The target is the Ner winged helix-turn-helix DNA-binding domain-containing protein of Hydrocarboniphaga effusa: MLLICAYSESHSFHHDTMRPAREQHERIKMRLRLAGSSLAAVARELGVAATTVTTVSQGARRSRRIEAGIAAKLGVGPAELWPERYSAPESTPRRHGGGP

The starting design is an 85-residue minibinder: SPQFAVEEPGFKFELSLSEETGEWYLFIVAEGRQYFARVSELPPRARRIAEEAIDRALKAGSEREALRIAREAMKKVFEILEALQ

Computed backbone of the complex, before any changes:
């Protein structure tokens, strides 16, 4: 179970050191609905397939453009939603290929 | 897919069944705090309250009554979760 802290800032109190990507995907879907939106709406706004946005939200694919679109709809930066996806590589060159 | 959602000043929530997982989830936003949880993983008292509310809300005779049941339950769940922080 994933609980969000009592501050205005979001953080896990720890009762579990791992948060499954599936749980975050479900959380994002609910947050978007509470904001009057959806992953499908984000897909339409970006001009991409809804399944692509779902796949990116689930963590099966990466796209900086789609991640930014989701995060923007929620009023946050992408690193807040997916800290593990936005850890800076220390000595590794940036991955080439793939989408934005 | 069943969903109960209310937005009012200072308190909003969604309690819904995910077709992807087959589980119920809640999201509560209140007092500058946010809680997300799978109902089956809530602390025991909060879980009982949410599960009873789901059952009652699904059996309610109107959408208004279903939302009232869910709202009252989510306020209690919020207080329980606050007490555990």
């Amino acid at each position: 179970m994933l609980l969000i802290c009592a501050y205005s800032e979001s953080h896990s109190f720890h009762h579990d050191t791992m948060r499954p990507a599936r749980e975050q995907h479900e959380r994002i879907k609910m947050r978007l609905r509470l904001a009057g939106s959806s992953l499908a709406a984000v897909a339409r706004e970006l001009g991409v397939a809804a399944t692509t946005v779902t796949t990116v939200s689930q963590g099966a694919r990466r796209s900086r453009r789609i991640e930014a679109g989701i995060a923007a709809k929620l009023g946050v930066g992408p690193a807040e939603l997916w800290p593990e996806r936005y850890s800076a590589p220390e000595s590794t060159p940036r991955r080439h290929g793939g989408g934005p | 897919s069943p969903q109960f959602a209310v937005e009012e000043p200072g308190f909003k929530f969604e309690l819904s069944l995910s077709e992807e997982t087959g589980e119920w989830y809640l999201f509560i936003v209140a007092e500058g705090r946010q809680y997300f949880a799978r109902v089956s993983e809530l602390p025991p008292r909060a879980r009982r309250i949410a599960e009873e509310a789901i059952d009652r809300a699904l059996k309610a005779g109107s959408e208004r009554e279903a939302l009232r049941i869910a709202r009252e339950a989510m306020k209690k769940v919020f207080e329980i979760l606050e007490a555990l922080q």

The site centres on the target helix that includes Arg22 through Leu34, where charged side chains surround the nonpolar Met30 and Leu34. The binder lays its strands against this helix. All structures and outcomes here are computed predictions, untested by experiment. Each candidate is made from, and compared with, the best design so far, called the template.

## Candidate 1

Q: Binder Arg38 forms a salt bridge with target Glu23. What does R38E do?

A: It ranks worse, and no reliable pose emerges. The edit probably turns attraction into repulsion between two acids.

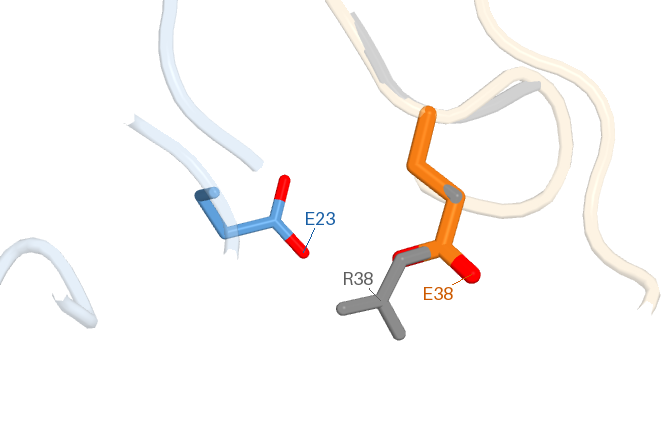
R38E overlaid on the template's pose near target Glu23, with the old side chain gray, the new one orange and the target's residues blue. Here and below, any dashes link polar atoms that lie close in one sampled model; the description keeps to bonds found in a majority of the models.

## Candidate 2

Q: Binder Tyr25 rests on target Glu26 and Met30, and binder Arg33 on target Ala6. How does Y25R+R33M fare?

A: Predicted affinity is lower, and the binder's placement is uncertain. Losing the ring over Met30 may matter, though neither edit is isolated.

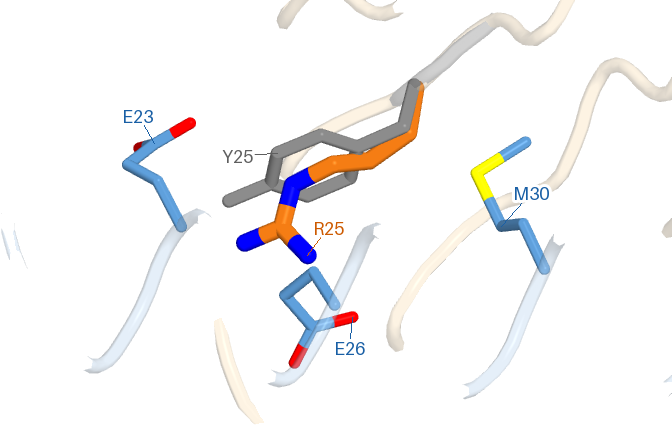
Y25R overlaid on the template's pose, with target Glu23, Glu26 and Met30.

## Candidate 3

Q: Binder Phe13 grazes target Leu34, while binder Glu14 touches target Met30 and Leu34 and pairs with target Arg33. What follows from F13R+E14Y?

A: The candidate ranks lower, without a dependable pose. Tyrosine cannot replace the salt bridge, and arginine might also disturb the binder's fold.

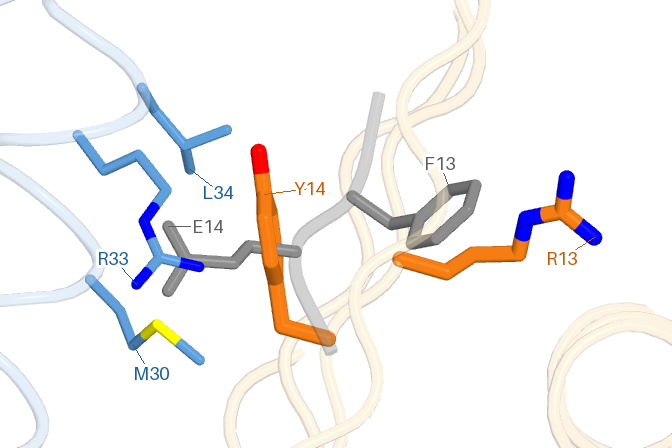
F13R+E14Y beside target Met30, Arg33 and Leu34.

## Candidate 4

Q: Binder Glu7, on the first strand, brushes target Leu34. What is the effect of E7S?

A: The rank is about the same, so the template stays. Serine makes no lasting contact, and glutamate apparently contributes little here.

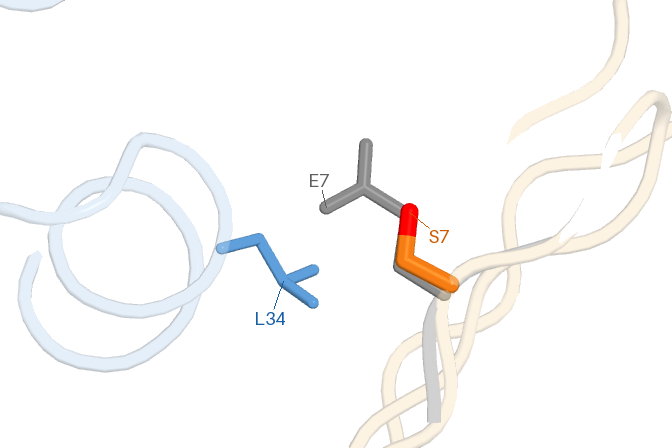
E7S near target Leu34.

## Candidate 5

Q: Binder Lys12 touches target Leu34 and hydrogen-bonds to its backbone. Binder Glu20, in a loop near target Glu26, hydrogen-bonds to target His25 and Gln58 and pairs with Lys29. How does K12L+E20R compare?

A: It ranks worse and cannot be placed reliably. Leucine's side chain offers no hydrogen bond, and arginine may repel Lys29; either could be responsible.

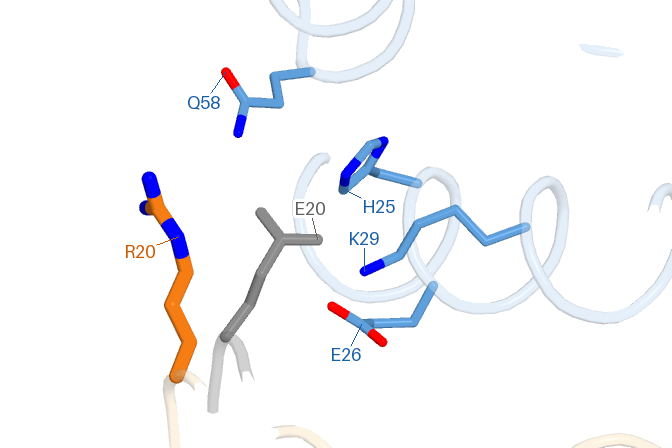
E20R overlaid on the template's pose among target His25, Glu26, Lys29 and Gln58.

## Candidate 6

Q: Binder Ser18, on the second strand, hydrogen-bonds to target Glu26. What happens with S18R?

A: Predicted affinity is lower, and the pose is unresolved. Although its charge complements Glu26, arginine is probably too long for this space.

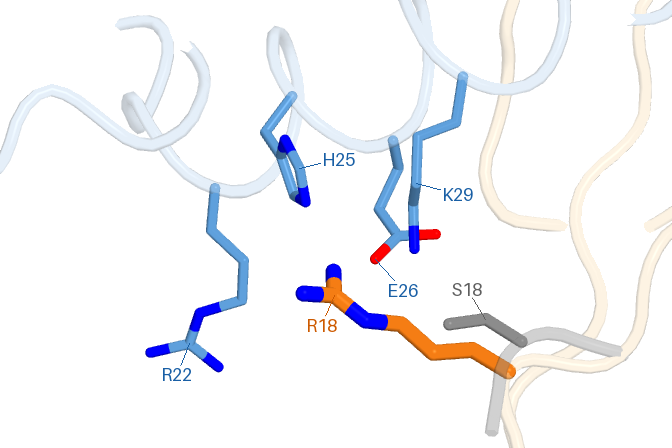
S18R overlaid on the template's pose, with target Arg22, His25, Glu26 and Lys29.

## Candidate 7

Q: At the binder's C-terminal end, Glu82 and Gln85 have no regular target partner. What does E82A+Q85W change?

A: Predicted affinity is essentially unchanged, and neither edit is kept. Trp85 meets target Ala6, and binder Glu14 settles against target Arg33, but these additions seem to count for little.

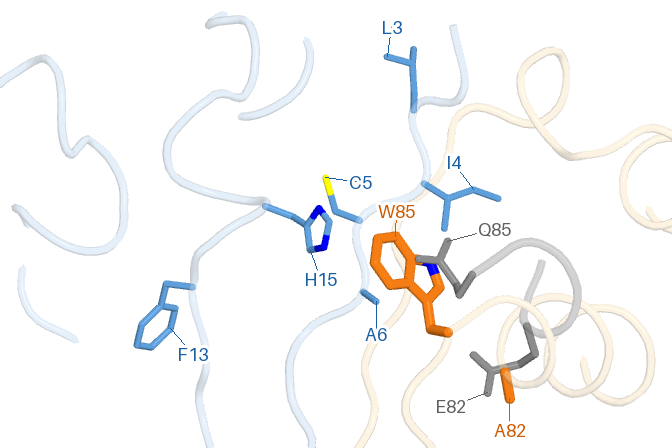
E82A+Q85W with target Leu3 through Ala6, Phe13 and His15.

## Candidate 8

Q: Binder Lys12 bonds to the backbone of target Leu34, and binder Phe27, on the third strand, lies against target Arg27, Met30, Arg31 and Leu34. Where does K12Q+F27L rank?

A: It ranks higher and becomes the template. Gln12 only skims target Leu34, while Leu27 retains Met30, Arg31 and Leu34. The binder shifts, bringing its Pro43 and Leu81 onto target Phe13. The smaller leucine may seat the strands better, but the two edits cannot be separated.

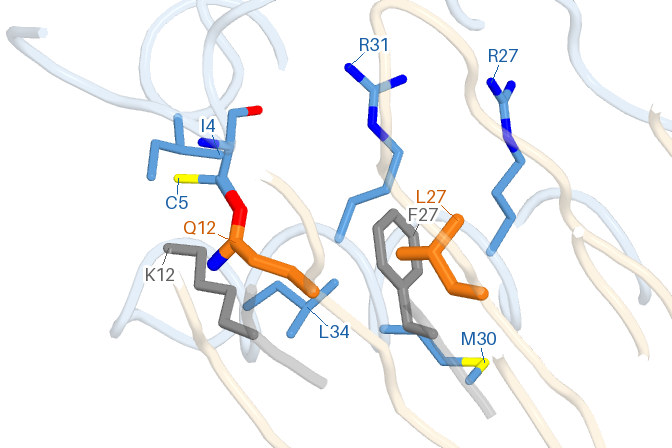
K12Q+F27L with target residues including Arg27, Met30, Arg31 and Leu34.

## Candidate 9

Q: Binder Glu7 now has no persistent target contact. How does E7K fare?

A: It ranks about level and is set aside. Lys7 hydrogen-bonds to the backbone of target Leu34, but the binder moves and its Pro43 and Leu81 leave target Phe13. Gain and loss may cancel.

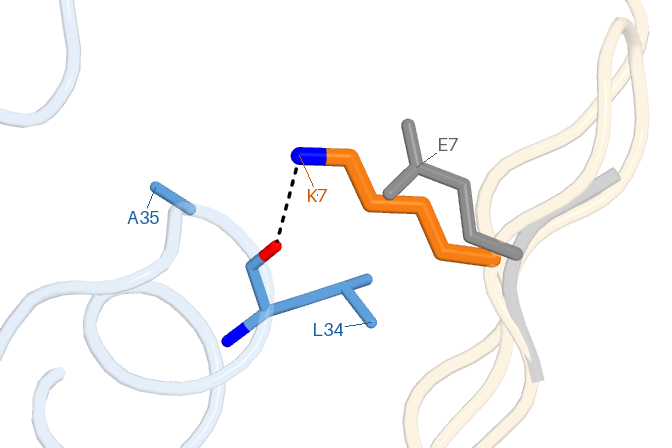
E7K near target Leu34 and Ala35, with the old binder overlaid on the new pose.

## Candidate 10

Q: Binder Gln34, on the fourth strand, lightly touches target Phe13, Arg27 and Arg31. What does Q34E do?

A: Predicted affinity is higher, and the edit joins the template. Glu34 forms salt bridges with both arginines and leans on Arg31. Since glutamate resembles glutamine in shape, its charge is the likely cause.

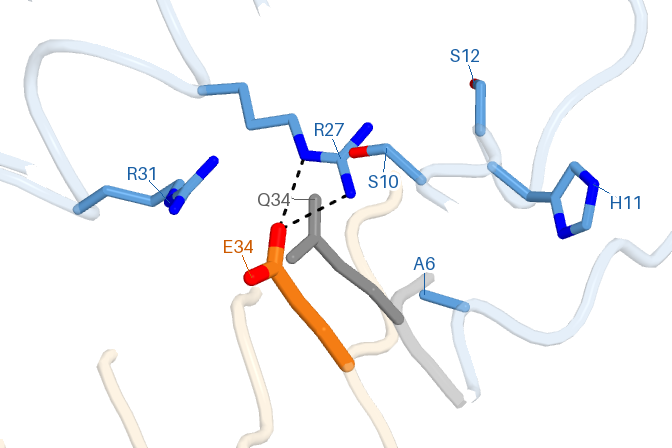
Q34E with target residues including Arg27 and Arg31.

## Candidate 11

Q: Binder Tyr25 covers target Glu26 and Met30, and binder Leu42 just reaches target Met1. What comes of Y25E+L42I?

A: It ranks far worse, with no trustworthy pose. Glutamate plausibly both uncovers Met30 and repels Glu26, although the share due to L42I is unknown.

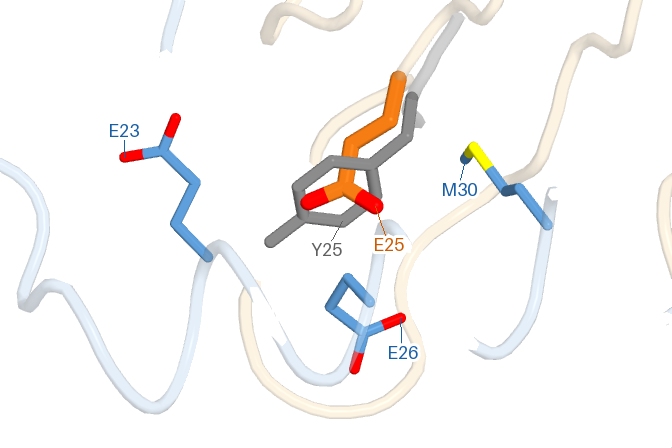
Y25E beside target Glu23, Glu26 and Met30.

## Candidate 12

Q: Binder Phe36 nestles among target Glu23, Glu26, Arg27 and Met30, while binder Arg38 only grazes Glu23 in this template. How does F36Y+R38Q compare?

A: Predicted affinity is far lower, and no clear pose results. The added hydroxyl may fit poorly against the helix, and glutamine gives up a positive charge near Glu23.

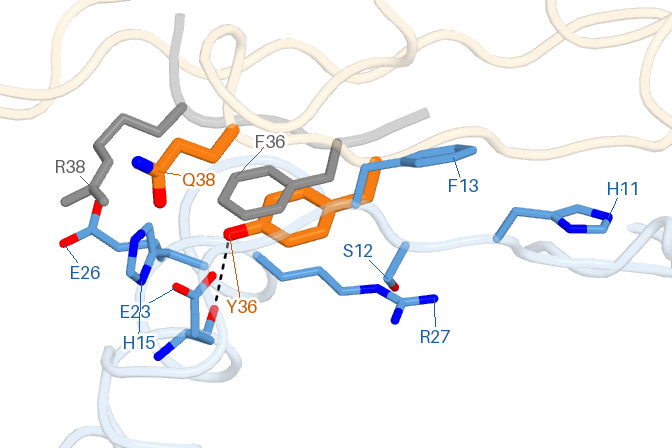
F36Y+R38Q with target residues including Glu23, Glu26 and Arg27.

## Candidate 13

Q: Binder Glu14 touches target Met30 and pairs with target Arg33, and binder Phe36 sits against the same helix. What about E14Y+F36Y?

A: This candidate ranks far lower and lacks a reliable pose. F36Y is common to two large losses, which casts suspicion on the hydroxyl, but E14Y also appears in an earlier loss.

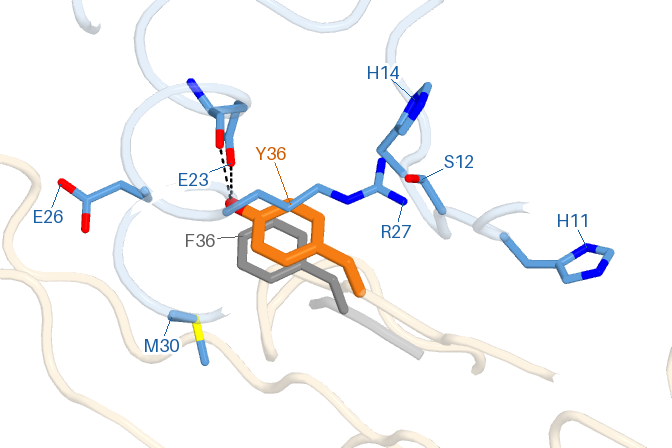
F36Y with target residues including Glu23, Glu26, Arg27 and Met30.

## Candidate 14

Q: In the current template, binder Glu7 contacts target Leu34, and binder Tyr35 contacts target Cys5. What does E7K+Y35E do?

A: It ranks better, and both edits are carried forward. In a shifted pose, Lys7 lies on target Leu34 and hydrogen-bonds to its backbone, while Glu35 has no stable partner. The new bond may help, but E7K alone is neutral on an earlier template, so the contacts do not fully explain the gain.

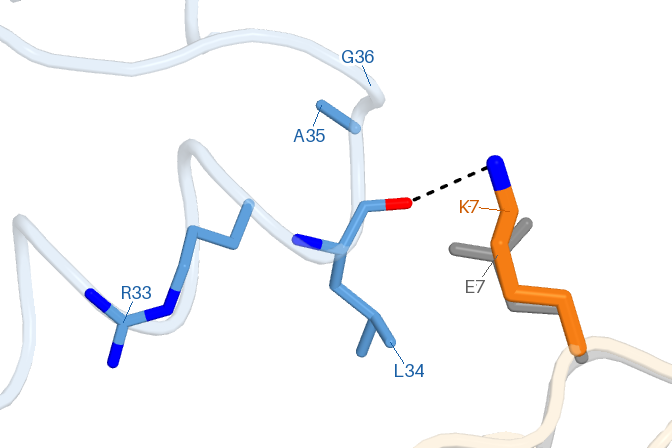
E7K beside target Arg33, Leu34, Ala35 and Gly36.

## Candidate 15

Q: Binder Glu34 bridges target Arg27 and Arg31. What is the effect of E34D?

A: Predicted affinity is lower. Asp34 keeps the salt bridge to Arg27 but loses Arg31. One methylene shorter, it apparently cannot reach both.

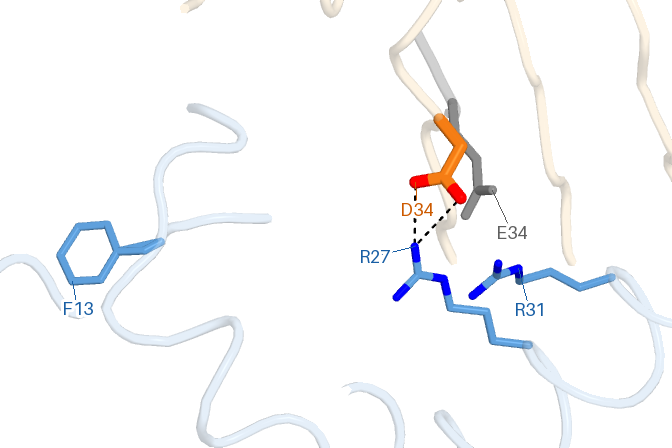
E34D with target Phe13, Arg27 and Arg31.

## Candidate 16

Q: Binder Ser16 hydrogen-bonds to target Arg33, and binder Glu20 engages target His25, Lys29 and Gln58. How does S16H+E20G fare?

A: It ranks far worse. His16 touches Arg33 without the hydrogen bond, and Gly20 holds nothing steadily. The pose shifts, and binder Thr21 leaves target Glu26. The loop has probably lost its anchor, though S16H may contribute.

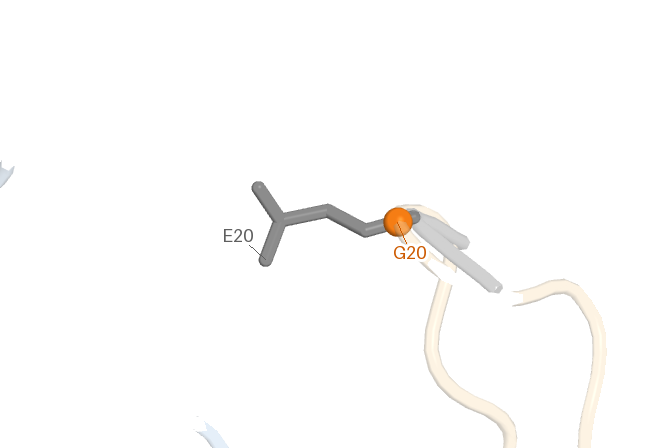
E20G with the old binder overlaid on the new pose and no target residue near enough to draw.

## Candidate 17

Q: Binder Glu14 pairs with target Arg33, and binder Glu34 with target Arg27 and Arg31. Where does E14W+E34H rank?

A: It ranks far lower, and its pose is uncertain. Removing both acids presumably leaves these arginines without their charged partners.

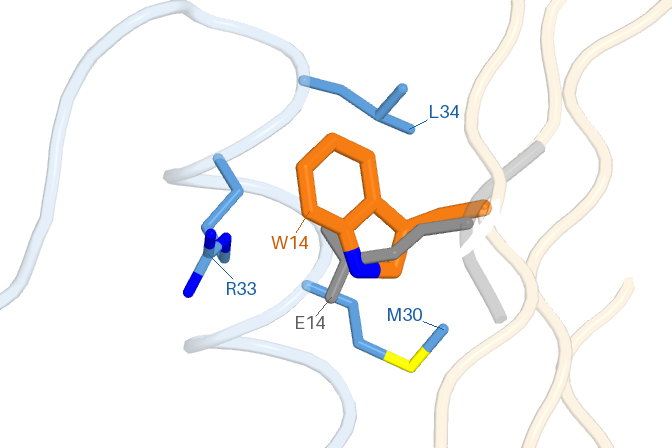
E14W beside target Met30, Arg33 and Leu34.

## What the target wants

Candidate 14 is the best overall. It carries E7K+K12Q+F27L+Q34E+Y35E and ranks far better than the start, with a confidently predicted interface.

Its sequence is: SPQFAVKEPGFQFELSLSEETGEWYLLIVAEGREEFARVSELPPRARRIAEEAIDRALKAGSEREALRIAREAMKKVFEILEALQ

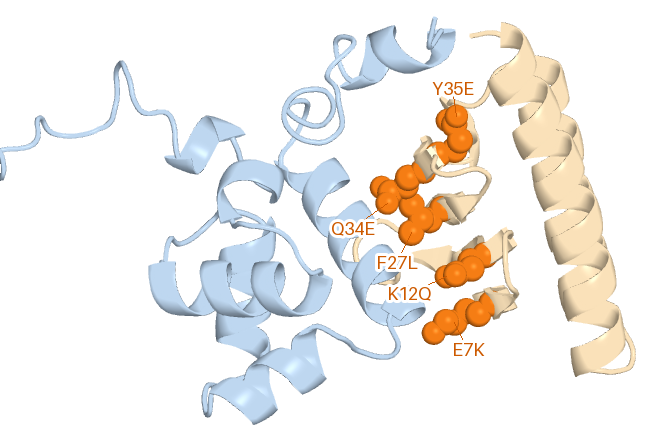
The final complex, with the target pale blue, the binder pale orange and the side chains that differ from the start as orange spheres.

The predictions favor a nonpolar centre over target Met30, formed by binder Tyr25, Leu27 and Phe36, with the leucine also reaching target Leu34. Around it they favor complementary charges: binder Glu34 for target Arg27 and Arg31, binder Glu14 for target Arg33, binder Glu20 for target Lys29 and its polar neighbours, and binder Arg38 for target Glu23. The binder's small Ser16 and Ser18 supply hydrogen bonds, as does Lys7 at a more tolerant position.

Single edits argue against an acid at binder position 38, a bulky arginine at 18 and a shortened acid at 34. Paired edits, whose blame is less certain, argue against charged residues at 25, tyrosine at 36, aromatic rings at 14 and giving up the glutamate at 20. Overall, the predictions favor side chains that match this helix in length as well as charge.